The site on this DUF7678 domain-containing protein from Bacilli poses a problem of mixed chemistry. Aromatic and aliphatic side chains lie among arginines, histidines and serines across its strands and loops, so a binder must cover greasy surface while compensating the polar groups it takes out of water. All structures and binding outcomes here are computed predictions, not assay results.

The target sequence is: MQYEFTVKPSHFGGTWYEGNVDGYYVHARVFEEPSKFGINDGRISALMVVPKKGDGLFHALVNYDRSWDGNLPELKYRSVVENVFACFHDRDIDWAYEERKHREHMEF

The starting binder, a nanobody, is: EVQLVESGGGLVQPGRSLTLSCAASGFSFSNADAGWYRQAPGKQRELVAAIGKGETDYADSVKGRFTISRDNAKNSIYLQMNSLRPEDTALYYCAAEPLFTGVLYWGQGTQVTVSS

Numbering runs sequentially along each chain, not by an antibody scheme. Each variant makes one edit to the incumbent, the best binder so far.

Following Asp33Val in CDR1, predicted binding to the target is reduced. The aspartate forms salt bridges with target Arg29 and Arg66 and rests against Phe12. The valine variant has no reliable pose, but losing the charge that pairs with both arginines is the likely cost.

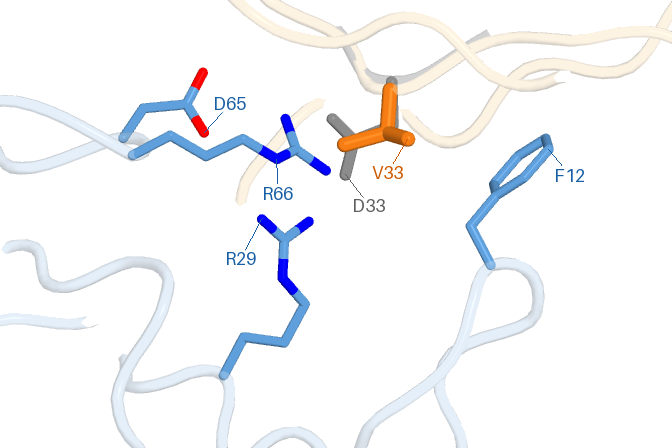
Asp33Val is shown with the old side chain gray, the new one orange, and target Phe12, Arg29, Asp65 and Arg66 blue. The close-ups each come from a single predicted structure, whose polar contacts are dashed; a bond that most other predictions lack is treated as absent in the text.

What is modeled next is Phe100Ile in CDR3, and it appears to impair binding. The phenylalanine nestles among target Trp16, His27, Ala46, Leu47, Met48 and Leu57, with its backbone hydrogen-bonded to His27. Isoleucine cannot be placed with confidence, though a smaller, branched group probably fills this patch less well.

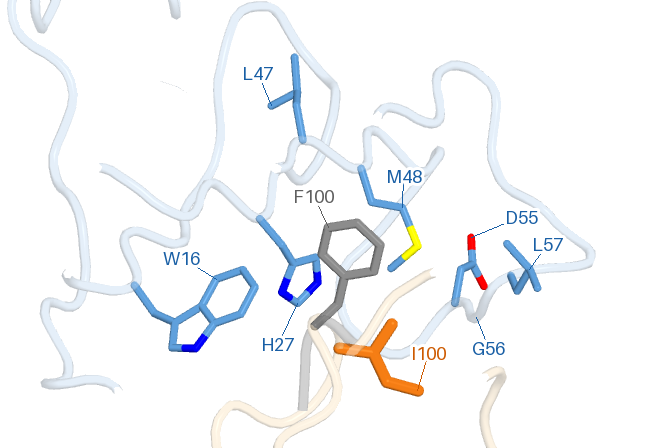
Phe100Ile is shown with target Trp16, His27, Leu47, Met48 and Leu57.

After Glu97His in CDR3, the predicted affinity is lower. The glutamate lies against target His11 and Phe12 and hydrogen-bonds to Trp16 and the His11 backbone. The histidine's contacts are uncertain, but a mostly neutral ring is unlikely to reproduce the bonds of a carboxylate.

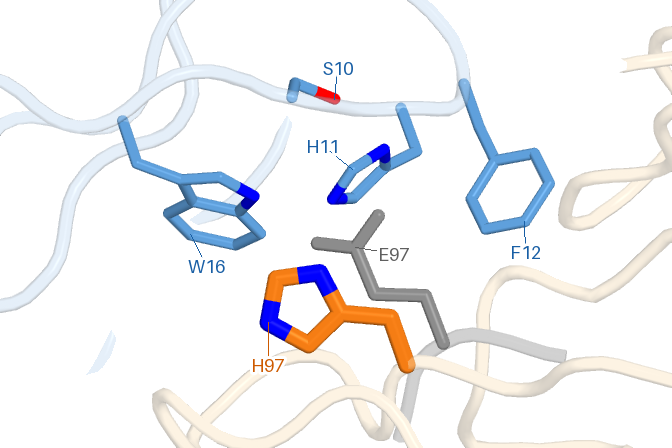
Glu97His is shown with target Ser10, His11, Phe12 and Trp16.

Computed scoring of Phe100Leu places it below the incumbent. No dependable pose shows what survives of the ring's contacts around target Trp16 and Leu57. With both leucine and isoleucine falling short, hydrophobicity alone seems insufficient here, and the ring's size or flatness probably matters.

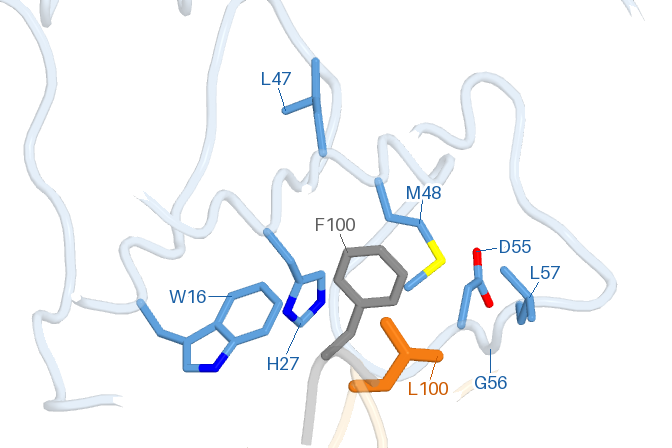
Phe100Leu is shown with target Trp16, His27, Leu47, Met48 and Leu57.

Asn31Ser in CDR1 leaves predicted binding about unchanged. The asparagine has no lasting contact with the target, so there is presumably little to lose, although the serine's placement is uncertain. The edit is not kept.

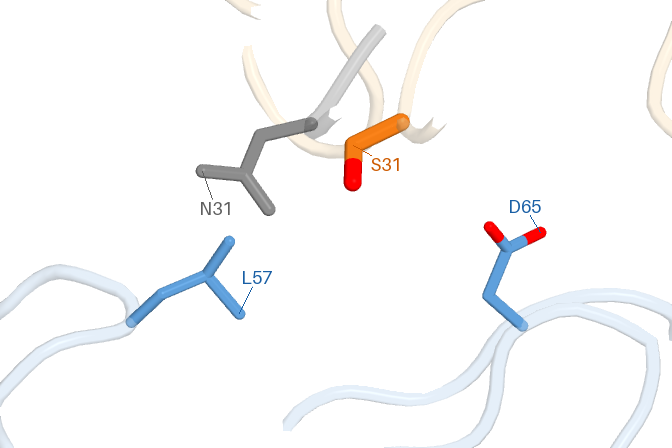
Asn31Ser is shown with target Leu57 and Asp65.

For modeled binding, Gly52Ala in CDR2 is roughly neutral. Both residues only graze target Arg66. Binder Glu55 loses its salt bridge to that arginine, and the contacts do not explain why this carries no clear cost. The incumbent keeps its glycine.

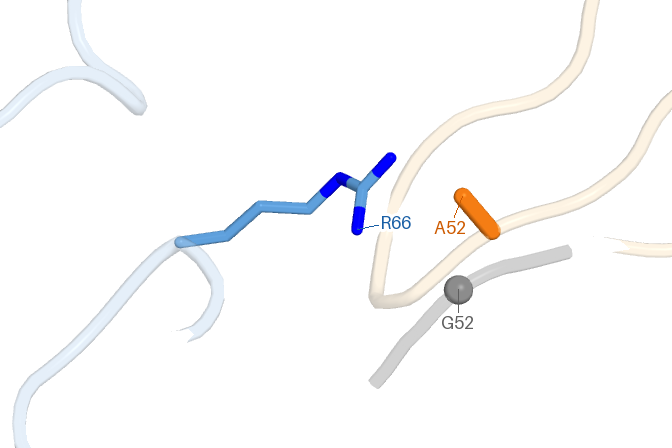
Gly52Ala is shown with target Arg66.

Following Gly35Glu in CDR1, computed binding is reduced. The glycine just brushes target Phe12. The glutamate has no settled pose, but a long, charged side chain could crowd that ring or be buried without a partner.

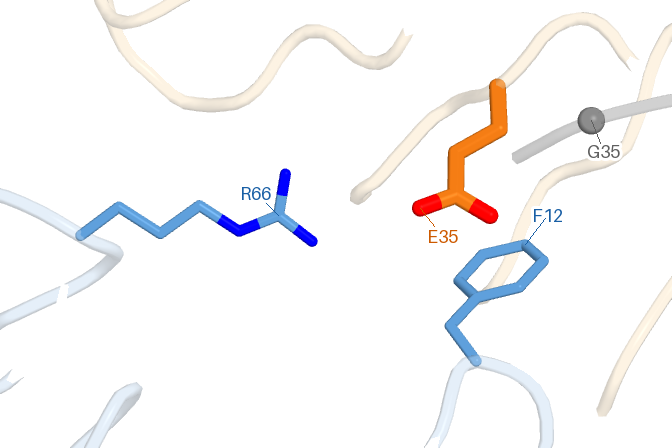
Gly35Glu is shown with target Phe12 and Arg66.

What is modeled in this case is Glu97Ile, and it appears to impair binding. Its pose is unresolved, but an isoleucine side chain cannot accept the hydrogen bonds that target Trp16 and the His11 backbone offer glutamate, which plausibly explains the drop.

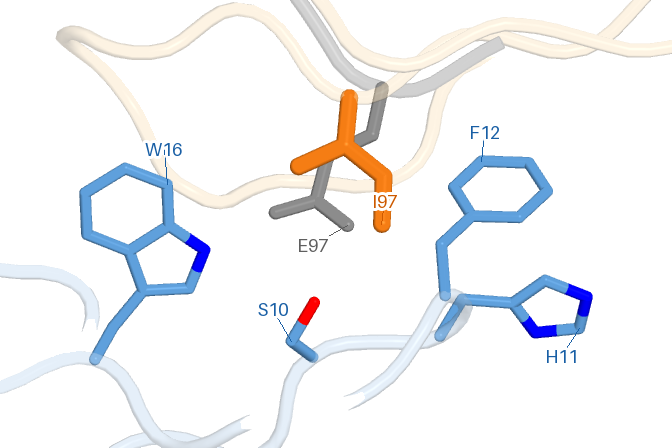
Glu97Ile is shown with target Ser10, His11, Phe12 and Trp16.

After Glu97Leu, the expected affinity is lower. Leucine branches farther from the backbone than isoleucine and likewise yields no trustworthy pose. Nonpolar bulk near target His11 and Phe12 seems a poor exchange for the glutamate's hydrogen bonds.

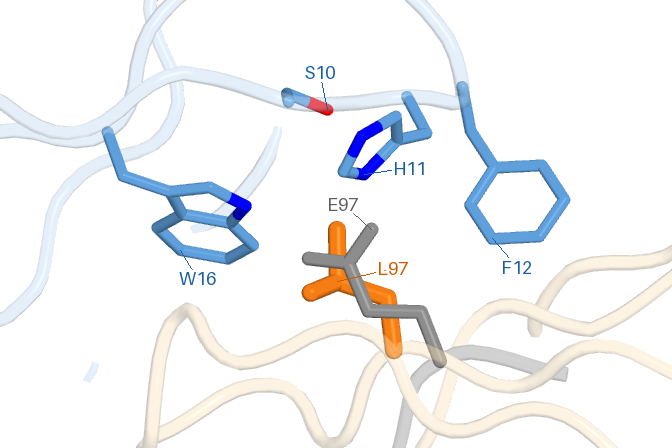
Glu97Leu is shown with target Ser10, His11, Phe12 and Trp16.

Computed scoring of Leu104Thr in CDR3 places it above the incumbent. Leucine leans on target His11 and Phe12, whereas threonine gives up Phe12, stays against His11 and adds a hydrogen bond to it. Binder Glu97 gains packing and a hydrogen bond with target Ser10, while binder Ala95 picks up contact with target Phe12 and binder Tyr37 loses it. The richer polar network probably accounts for the gain, and the edit is carried forward.

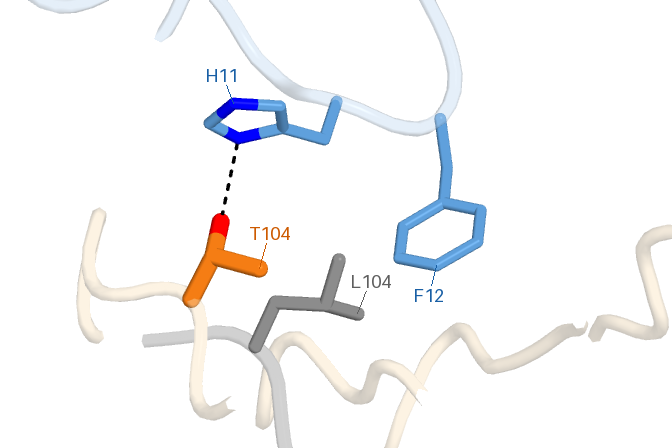
Leu104Thr is shown with target His11 and Phe12.

Glu97Asp weakens predicted binding. In the new incumbent, the glutamate hydrogen-bonds to target Ser10, Trp16 and the His11 backbone. Aspartate keeps the charge but is one methylene shorter. Its placement is uncertain, yet the result suggests that reach matters as well as charge.

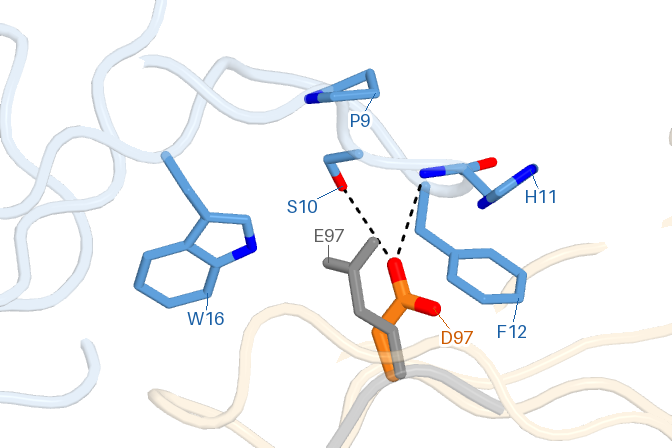
Glu97Asp is shown with target Pro9, Ser10, His11, Phe12 and Trp16.

For modeled binding, Gly102Tyr in CDR3 is detrimental. Glycine only skims target Lys8 and Trp16, while tyrosine presses against both, as well as Glu18 and His27, and hydrogen-bonds to His27. Meanwhile the backbone of binder Phe100 loses its bond to that histidine. The bulky ring may disturb the loop's fit by more than its added contacts repay.

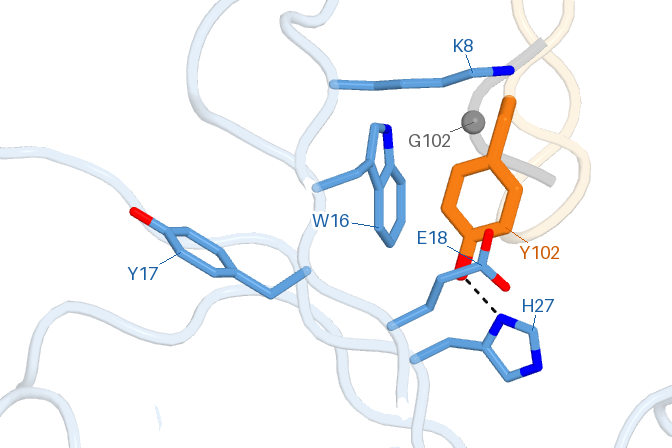
Gly102Tyr is shown with target Lys8, Trp16, Glu18 and His27.

Following Glu97Tyr, predicted binding is sharply reduced. No reliable pose emerges. A large phenol probably cannot fit where the carboxylate links target Ser10, His11 and Trp16, and its hydroxyl would be a poor substitute for that network.

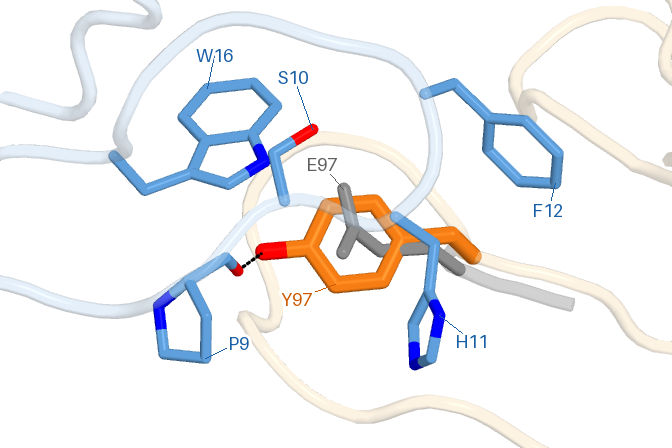
Glu97Tyr is shown with target Pro9, Ser10, His11, Phe12 and Trp16.

What is modeled here is Gly54Phe in CDR2, and it appears to enhance binding. Glycine makes no persistent contact, whereas the new ring lies against target Phe37 and Arg66. An aromatic face suits both another ring and a flat guanidinium group, which may explain the gain. Elsewhere, binder Leu99 meets target Trp16 and the binder Gly102 backbone bonds to target Lys8, while binder Ala50 and Ala95 lose touch with target Phe12. The edit joins Leu104Thr in the incumbent.

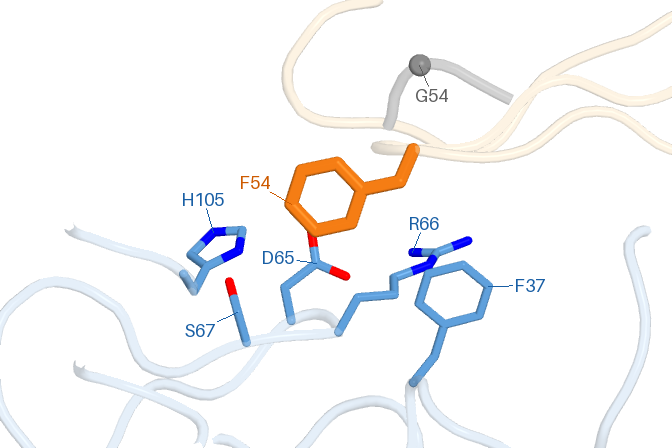
Gly54Phe is shown with target Phe37, Asp65, Arg66, Ser67 and His105.

After Glu55Tyr in CDR2, the predicted affinity is much lower. The glutamate touches target Phe37 and forms a salt bridge with Arg66, while tyrosine merely rests on the arginine. Binder Lys53 also loses its packing against target Asp65 and its hydrogen bonds to the Asp65 backbone and Serine 67's position in the same loop. Since Gly52Ala sheds the same salt bridge without clear harm, this wider disruption may explain the size of the drop.

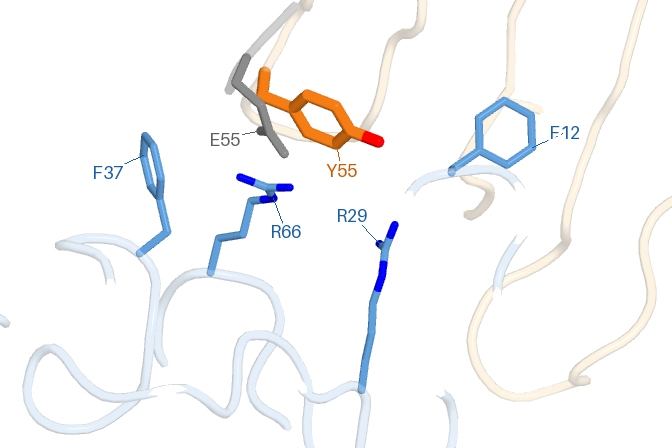
Glu55Tyr is shown with target Phe12, Arg29, Phe37 and Arg66.

Computed scoring of Thr101Gln in CDR3 places it above the incumbent. Neither residue holds a steady contact with the target, and the backbone bond from binder Phe100 to target His27 disappears, so the contacts do not explain the gain. The result does suggest that losing this bond is not the whole trouble with Gly102Tyr. The edit is kept.

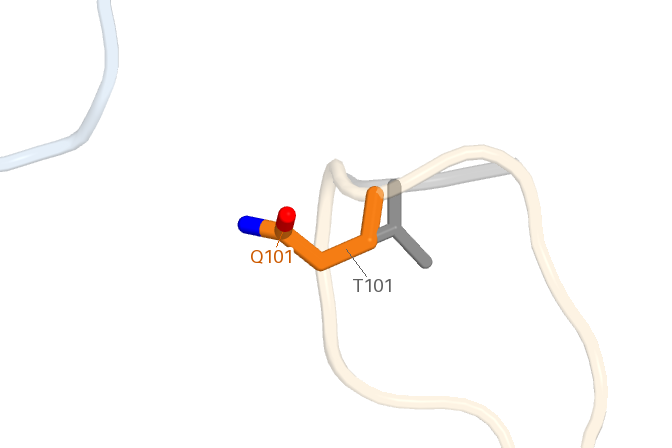
Thr101Gln is shown with no target residue near enough to draw.

The best design combines Gly54Phe, Thr101Gln and Leu104Thr. Its predicted binding is far better than that of the starting nanobody, and its interface is modeled with moderate confidence.

The final sequence is: EVQLVESGGGLVQPGRSLTLSCAASGFSFSNADAGWYRQAPGKQRELVAAIGKFETDYADSVKGRFTISRDNAKNSIYLQMNSLRPEDTALYYCAAEPLFQGVTYWGQGTQVTVSS

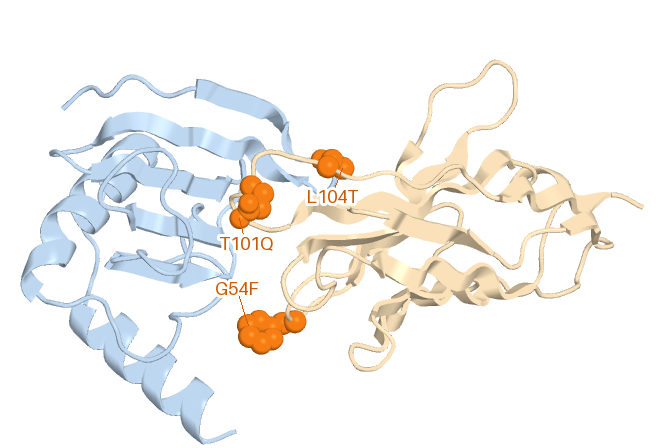
The final complex is shown with the target pale blue, the binder pale orange, and the side chains that differ from the start as orange spheres.

The predictions favor a CDR3 built around glutamate at binder position 97, reaching target Ser10, Trp16 and the His11 backbone, and phenylalanine at 100, covering the patch that includes target Trp16, Met48 and Leu57. They prefer a small hydrogen-bonding threonine at binder position 104 beside target His11 and, for unclear reasons, glutamine at 101. Around target Arg66, they favor carboxylates at binder positions 33 and 55, the first also pairing with target Arg29, and an aromatic ring at 54, which in the final model meets target Phe37 and His105 too. Binder Lys53 supports this region through target Asp65 and Ser67.

The predictions disfavor trading either of those carboxylates for the uncharged residues tried, putting a shorter, aliphatic or aromatic side chain at 97, replacing the ring at 100 with a branched aliphatic group, or giving up the glycines at 35 and 102 for glutamate and tyrosine, respectively.